# Minibinder mutations against a Bacillales acyl-CoA thioester hydrolase

The target was an acyl-CoA thioester hydrolase of the YbgC/YbaW family, from Bacillales.

Target sequence: MAYTEMRIAAETKTAHVNNVSLFEYLDEARKKWYHYSILNGVESVVVHIGINYKREVFNQNKLVVRTTLARVGNTSYTLNQTIVNHLEELVVSAEVVLTTINRQTRTKVKVPQGIRSLLDRDSLIDFDKMVAKGNSAEIESGKN

Starting minibinder sequence: MTKEELYDFAFKQAERVLKKQYGIDDVKLEFSDIDDSPEDITITLYFDIDNGNSFKIIARYPKQ

Computed backbone of the complex, before any changes:
Amino acid sequence: MAYTEMRIAAETKTAHVNNVSLFEYLDEARKKWYHYSILNGVESVVVHIGINYKREVFNQNKLVVRTTLARVGNTSYTLNQTIVNHLEELVVSAEVVLTTINRQTRTKVKVPQGIRSLLDRDSLIDFDKMVAKGNSAEIESGKN
Amino acid sequence: MTKEELYDFAFKQAERVLKKQYGIDDVKLEFSDIDDSPEDITITLYFDIDNGNSFKIIARYPKQ
Repeated sequence: MAYTEMRIAAETKTAHVNNVSLFEYLDEARKKWYHYSILNGVESVVVHIGINYKREVFNQNKLVVRTTLARVGNTSYTLNQTIVNHLEELVVSAEVVLTTINRQTRTKVKVPQGIRSLLDRDSLIDFDKMVAKGNSAEIESGKN
Repeated sequence: MTKEELYDFAFKQAERVLKKQYGIDDVKLEFSDIDDSPEDITITLYFDIDNGNSFKIIARYPKQ
């Protein structure tokens, strides 16, 4: 399965990281996936979040957020996310369903091939490298 | 945290999503549920969004 990883040191004003921060780490980890969808001509919008909180996290704990493309439907795709601590213990698991929409009309559209083809990957994805090489808009004849 | 506090917490998270994704400040909660089992508390929130769209959050918190 295609996946990304985000490494983070947990920060809080208290002795432990609350669930608001964990939710925000999951959201932050999805942003490169959202940007990749825009580069493929669609916007991704969240329609479902299922989240299981498993463990407390303390200030300065080192965390890894893994975001995995689990499924691609006709107009939706699913990201599975985990947060593990430095002992590789599960802190959070989540399932996030996103619908792909046309940015102007805001109606559902098919998941683009650029996203669907990621199902064929079984590796860590670096969207920054893919973006840097790939999909600069060509100058169209006519106006933007 | 009490189940009422967990409900408020999940609701605030949902509000942030709706504002970021849809620009909605006044949310339309369609229904909610608090499931209090021996192992966990599960909060379900379902929001109706204009134009037939919806957003659901299900948050599960372990009992300690």

Every structure and binding outcome here came from computational prediction, with no experimental measurement.

Design 1. N53->E + A59->F was predicted to be very harmful relative to the parent (the best design so far, here the starting sequence). Both positions lie in the binder's third strand, which paired with a strand of the target. Binder N53 had only grazed target K108, and A59 had sat at the fringe of target I51 and Y53. The variant could not be placed on the target with confidence. A phenyl ring may have been too large for the space at position 59, but its effect could not be separated from that of the new charge. The parent was kept.

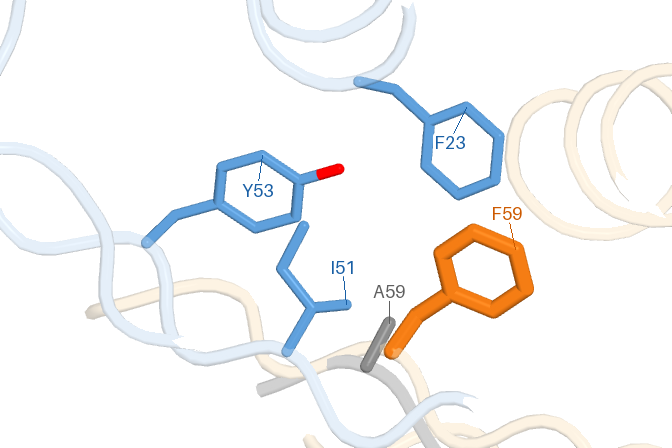
A59->F overlaid on the parent's pose near target F23, I51 and Y53, with the old side chain in gray, the new one in orange and target residues in blue. Each close-up shows one of several predicted models, with close polar atoms joined by dashes; the text follows the consensus of the predictions, so the two can differ.

Design 2. R60->A, in the same strand, was predicted to be harmless, with no real gain. The arginine had packed against target N52 and hydrogen-bonded to it, while its backbone paired with target I51 and Y53. Alanine lost the bond to N52 but retained the packing and the pairing. Elsewhere, binder Y22 lost its contacts with target V45 and V46. Strand pairing uses main-chain atoms, which may explain why the long side chain was dispensable. The mutation was not carried forward.

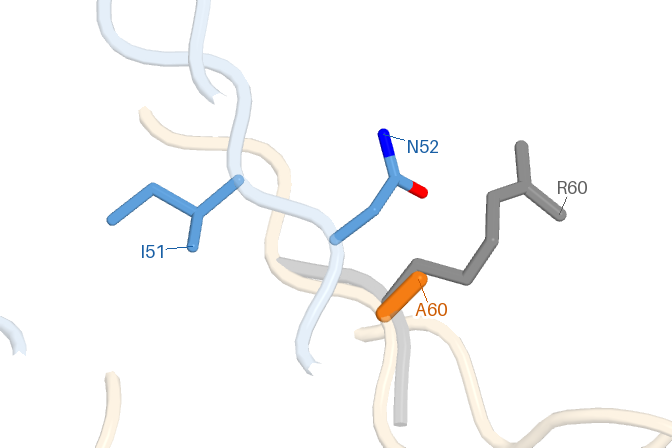
R60->A beside target I51 and N52.

Design 3. K12->E + Q21->N, both in the binder's first helix, was predicted to improve binding. Position 12 had no consistent target contact as either lysine or glutamate. Q21 had packed against target V46 and hydrogen-bonded to its backbone. Asparagine did the same, and added packing with target V45 and a hydrogen bond from its own backbone to target R106. Binder V17 also reached target V46. The shorter amide may have let the helix sit closer, although the charge reversal at position 12 could have contributed too. This design became the parent.

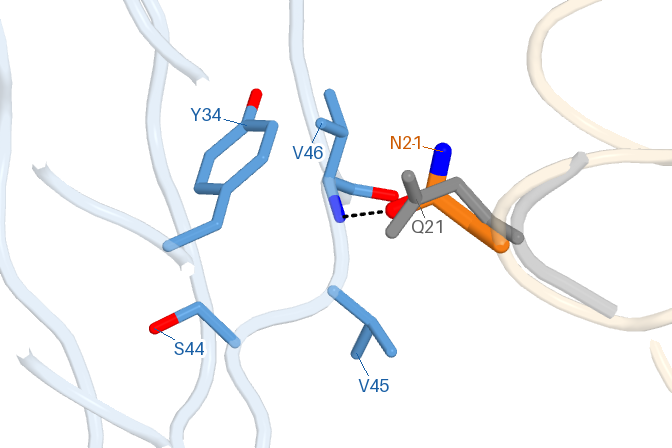
Q21->N with target Y34, S44, V45 and V46.

Design 4. I58->L + R60->M was predicted to impair binding severely. Both strand positions kept their backbone pairing, but leucine lost the packing that isoleucine had made with target H48, and methionine lay against target N52 without hydrogen-bonding to it. Binder K56 now touched H48, while N21 lost its bond to the backbone of target V46 and I57 came away from target I49. Leucine lacks the beta branch that suits isoleucine to strands, so the strand may have been less well set, but neither mutation could be blamed individually. Both were dropped.

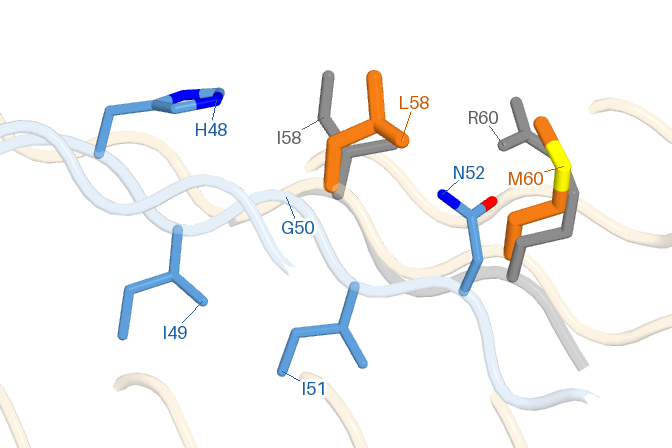
I58->L + R60->M along target H48 to N52.

Design 5. R60->L alone was predicted to be very harmful. Where arginine had bonded to target N52 and paired with target I51 and Y53, the leucine variant gave no reliable binding pose. Losing the side-chain hydrogen bond was an unlikely explanation, since alanine had lost it at no evident cost. A bulky nonpolar group may fit poorly beside the polar N52, which would also be consistent with design 4. The parent stayed in place.

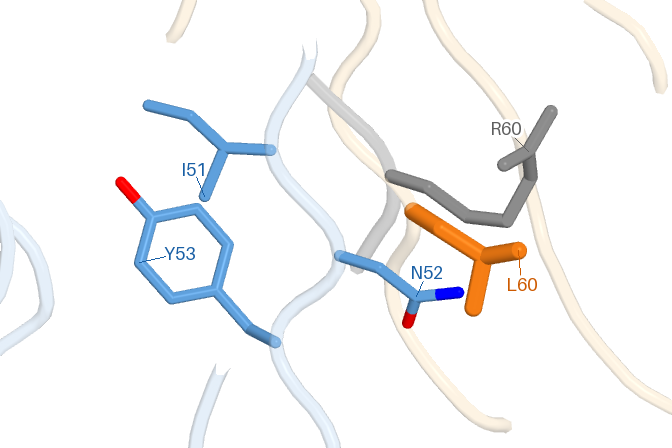
R60->L near target I51, N52 and Y53.

Design 6. For F9->D + A59->V, the prediction was a large impairment of binding. F9, in the first helix, had packed against target N19 and V20, and A59 had been in marginal contact with target I51 and Y53. No dependable pose emerged for the variant. Aspartate put a short, charged group where a ring had covered the target's valine, and valine added bulk at position 59, as phenylalanine had in design 1. Either could have been responsible, and neither was retained.

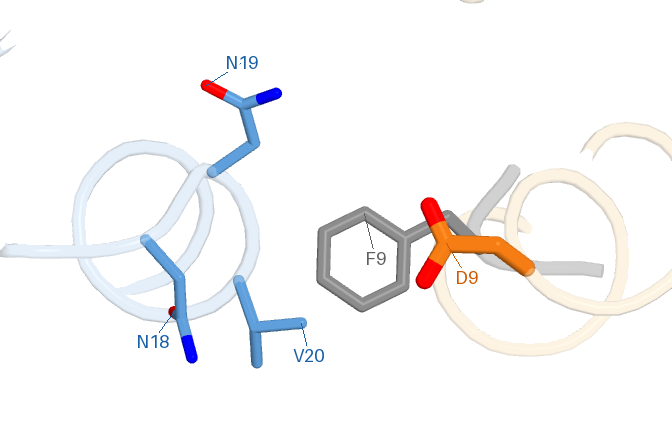
F9->D overlaid on the parent's pose near target N18, N19 and V20.

Design 7. Q13->F + R60->F was predicted to do substantial harm. In the parent, helix residue Q13 packed against target F23. Phenylalanine kept that contact and extended to target L26, I49 and I51, while F60 retained the strand pairing but made no hydrogen bond to target N52. Binder M1, F9 and R16 gained contacts with target Y53, I51 and V20, respectively. However, F9 left target V20, Y61 left target N19, and P62 left target Y53. The ring at position 13 may have displaced its neighbors, or the bulky nonpolar residue at 60 may have been the problem. The design was set aside.

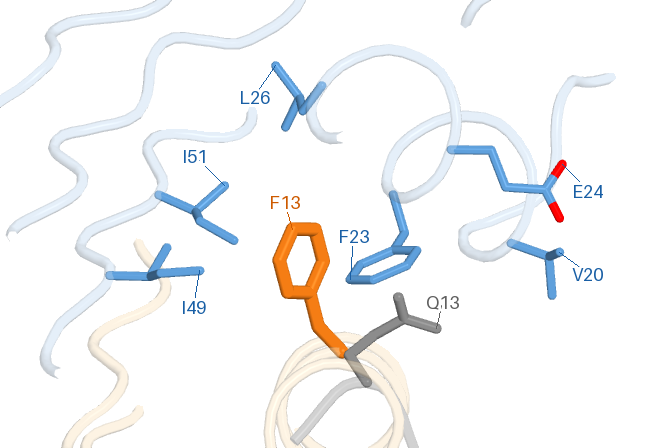
Q13->F with target V20, F23, E24, L26, I49 and I51.

Design 8. I58->T was predicted to impair binding. Threonine preserved the backbone hydrogen bonds to target I49 and I51 but did not pack against target H48, which binder K56 contacted instead. Binder I57 also lost target I49, and Y61 lost target N19. Threonine is beta-branched like isoleucine but smaller and polar, so branching alone seemed insufficient at this position. The parent was unchanged.

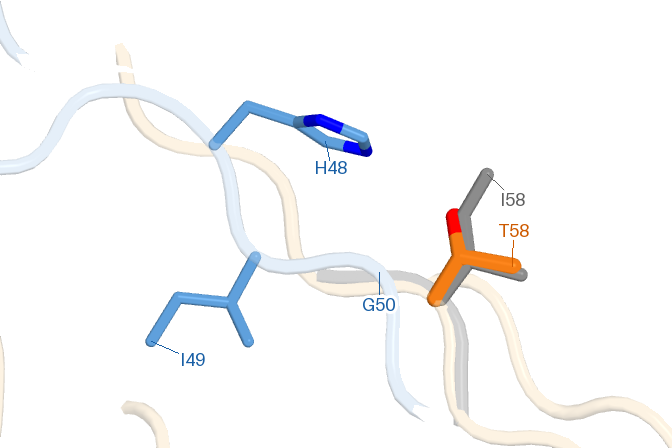
I58->T opposite target H48, I49 and G50.

Design 9. The pair K20->Y + S54->M was predicted to be harmful. Helix residue K20 had formed a salt bridge with target D27, whereas tyrosine found no lasting partner. In the strand, position 54 only brushed target V47, whether serine or methionine. Binder F55 and I57 lost their packing with target H48 and I49, respectively. Removing a positive charge from an acidic face of the target's helix was a plausible cause, though it was not tested separately. Neither mutation was kept.

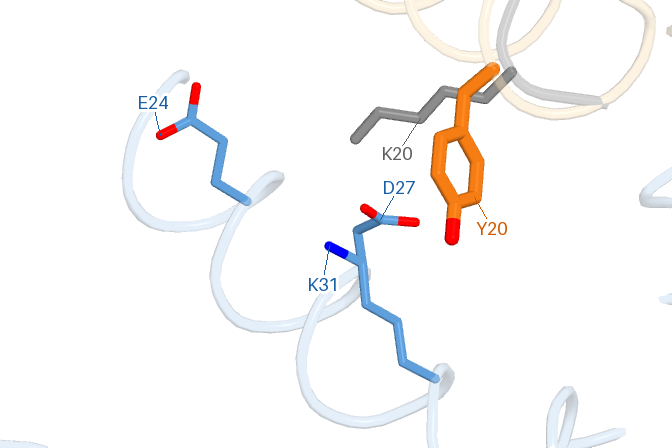
K20->Y near target E24, D27 and K31.

Design 10. I58->V was predicted to be neutral for binding. Valine maintained the pairing with target I49 and I51 and, like threonine, lost the packing against target H48. That contact therefore could not by itself explain design 8. Valine and threonine have nearly the same shape, which suggested that position 58 preferred a nonpolar side chain to one bearing a hydroxyl. The parent kept its isoleucine.

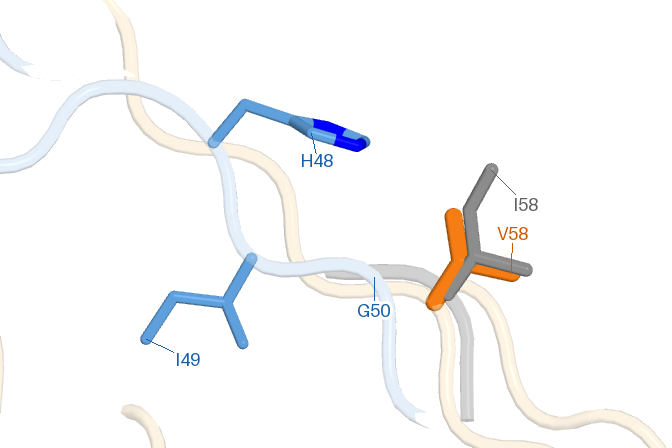
I58->V opposite target H48, I49 and G50.

Design 11. Q13->R + S54->P was predicted to impair binding strongly. Q13 had rested against target F23, and S54 had lain just within reach of target V47, but the variant had no trustworthy docked position. Arginine would have brought a long, charged side chain into a largely nonpolar site. Proline lacks a backbone NH and could have distorted the strand just ahead of its paired stretch. The two effects could not be told apart, and the design was discarded.

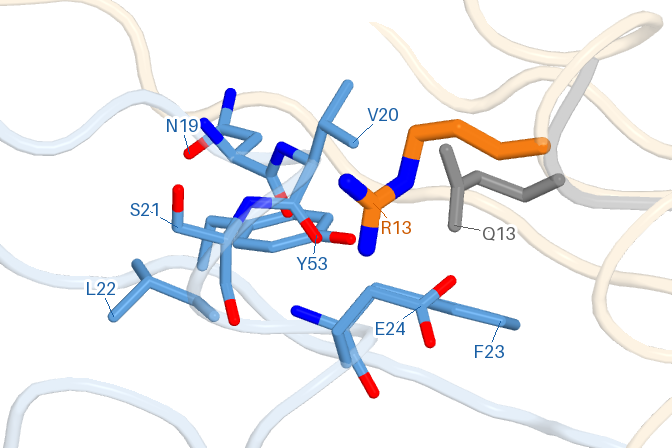
Q13->R overlaid on the parent's pose near target N19 to E24 and Y53.

Design 12. Binding was predicted to be impaired by N21->T. Asparagine had packed with target V45 and V46 and made hydrogen bonds to the V46 backbone and to target R106. Threonine retained only the packing with V45. Both glutamine and asparagine had bonded to the V46 backbone, so an amide probably offered a reach and geometry that the short hydroxyl could not. N21 was retained.

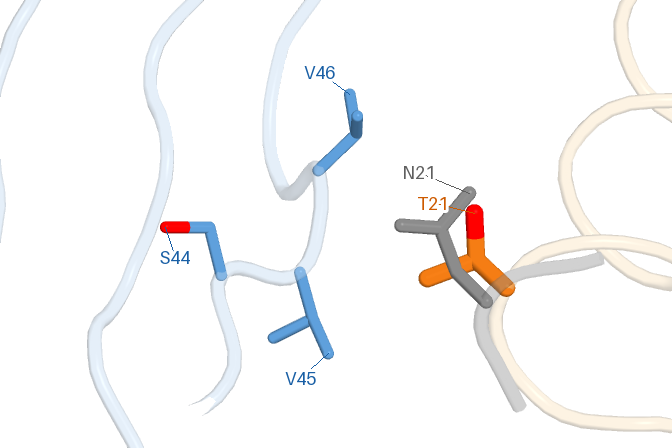
N21->T beside target S44, V45 and V46.

Design 13. F9->W + F55->H was predicted to be highly harmful. F9 had covered target N19 and V20, while F55, in the strand, had packed along target V46, V47, H48 and I49. The variant's placement was too uncertain to assign new contacts. Both replacements were still aromatic, but tryptophan may have been too large and histidine too polar for a mostly hydrophobic patch. Their separate effects were unknown, and the parent kept both phenylalanines.

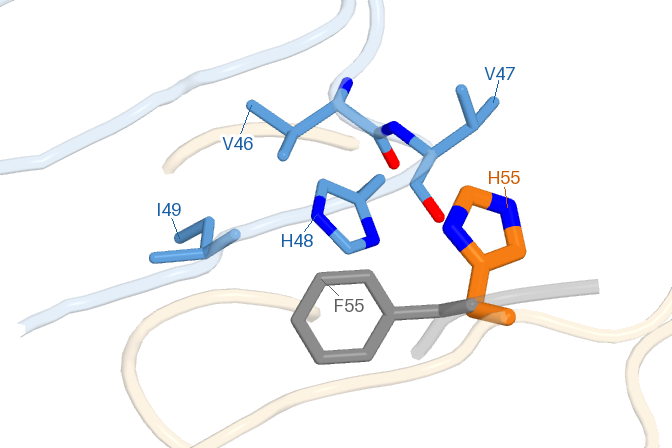
F55->H overlaid on the parent's pose near target V46 to I49.

Design 14. K56->S was predicted to be helpful. In the parent, this strand lysine had contributed only backbone hydrogen bonds, to target V47 and I49. Serine preserved them and added a hydrogen bond to target H48, while binder Y61 lost its packing with target N19. A short hydroxyl close to the main chain seemed a better partner for the histidine than a long, flexible, positively charged side chain. This design became the new parent.

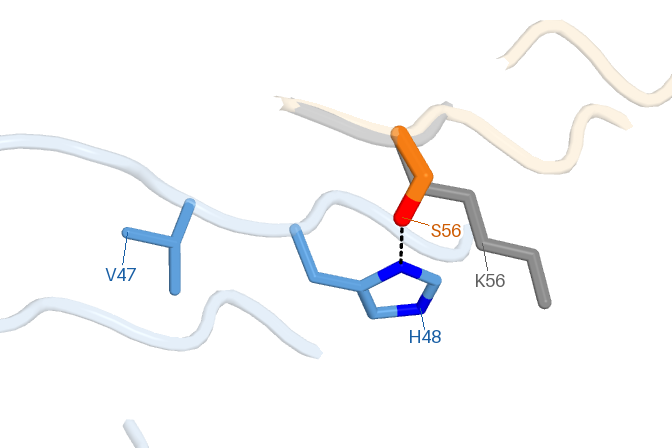
K56->S with target V47 and H48.

Design 15. L6->F + Q13->M, both in the first helix, was predicted to improve binding. L6 had made no persistent contact, whereas phenylalanine packed against target Y53. Methionine kept the contact that Q13 had made with target F23 and added target V20. Binder S56 also gained a backbone hydrogen bond to target H48. The aromatic ring and the flexible, unbranched methionine probably covered nonpolar surface more fully, though the gain could not be assigned to either alone. Both were carried forward in the new parent.

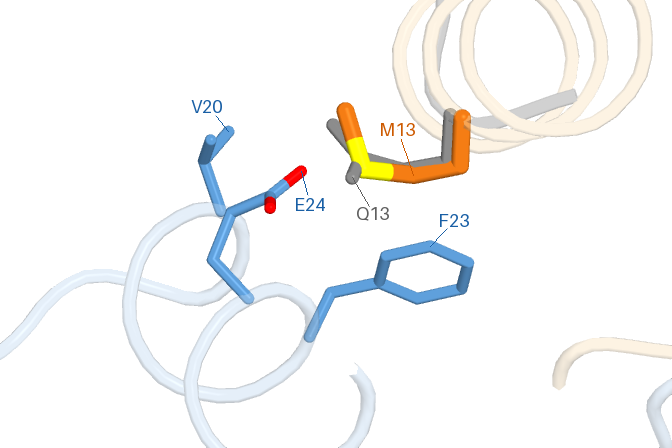
Q13->M with target V20, F23 and E24.

Design 16. V17->T + I58->V was predicted to be harmless but brought no improvement. Helix residue V17 had packed against target F23 and V46, and threonine kept only V46. V58 maintained the strand pairing and, this time, the packing with target H48, although binder S56 lost its backbone bond to that histidine. Position 17 seemed able to accept a hydroxyl on a side chain of similar shape. The parent was not replaced.

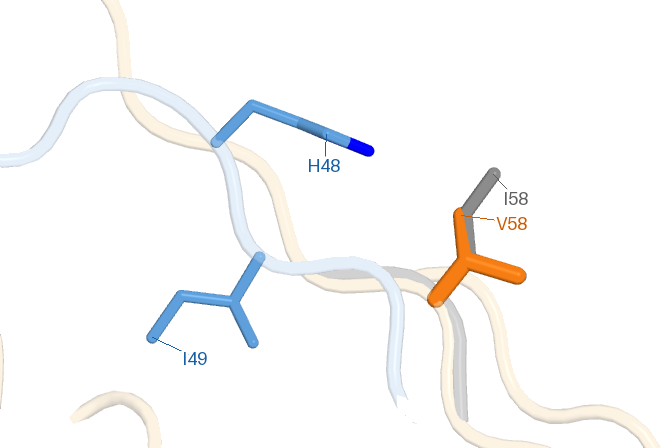
I58->V beside target H48 and I49, in design 16.

Design 17. With I58->V + P62->V, predicted binding was essentially unchanged. V58 kept its pairing but lost target H48. P62, at the end of the strand, had packed against target Y53 and K54. Valine kept K54 and replaced the Y53 packing with a backbone hydrogen bond. Binder E12 and R16 gained target V20, M13 moved from V20 to target Y53, F9 lost Y53, and F55 lost target I49. These gains and losses may have offset one another, and the mutations were not adopted.

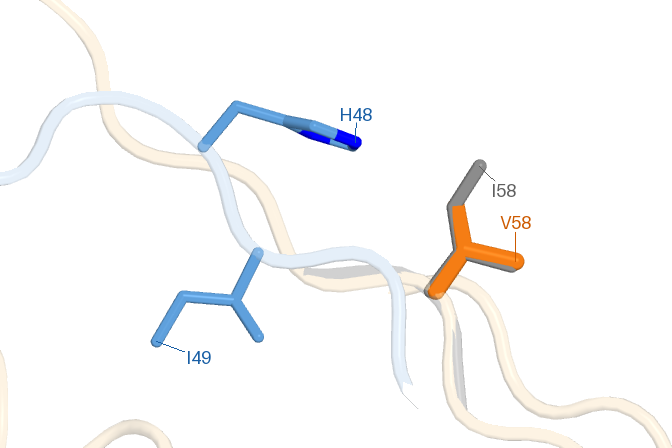
I58->V beside target H48 and I49, in design 17.

Design 18. P62->V on its own was predicted to be neutral. Valine again packed against target K54 and paired with the backbone of target Y53, taking advantage of a main-chain NH that proline lacks. Binder M13 again traded target V20 for Y53, and Y61 lost its packing with Y53. The longer strand pairing may simply have compensated for the lost packing. The parent was kept.

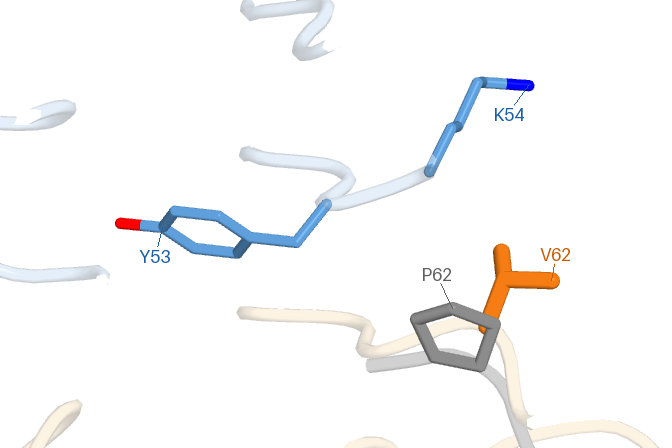
P62->V with target Y53 and K54.

The best design overall was design 15, which carried L6->F + K12->E + Q13->M + Q21->N + K56->S. It was predicted to bind much better than the starting design, and its interface was modelled with confidence.

Final sequence: MTKEEFYDFAFEMAERVLKKNYGIDDVKLEFSDIDDSPEDITITLYFDIDNGNSFSIIARYPKQ

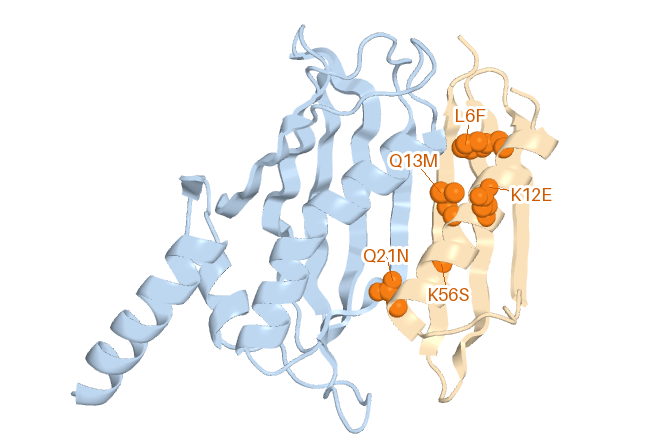
The final complex, with the target in pale blue, the binder in pale orange and side chains that differ from the start as orange spheres.

The predictions favored a binder that paired a strand with target V47 to Y53, through the backbones of binder residues 56, 58 and 60. Along that strand, the preferred side chains were a small hydroxyl at 56 for target H48, a nonpolar beta-branched residue at 58, and arginine or alanine at 60. F55 and I57 supplied hydrophobic packing within target V46 to I49, and position 62 accepted proline or valine.

In the helix, the predictions favored nonpolar coverage of target V20, F23, V46 and Y53, provided by binder F6, F9, M13 and V17. Positive charges at 16 and 20 met target E24 and D27, and an amide at 21, together with Y22, hydrogen-bonded to the backbone of target V46.

The clearest substitutions to avoid, each predicted to be harmful on its own, were leucine at 60 and threonine at 21 or 58. Other warnings came only from paired mutations and were less certain: enlarging A59, replacing F9, F55 or K20, and placing phenylalanine or arginine at 13, proline at 54, leucine at 58, or methionine or phenylalanine at 60.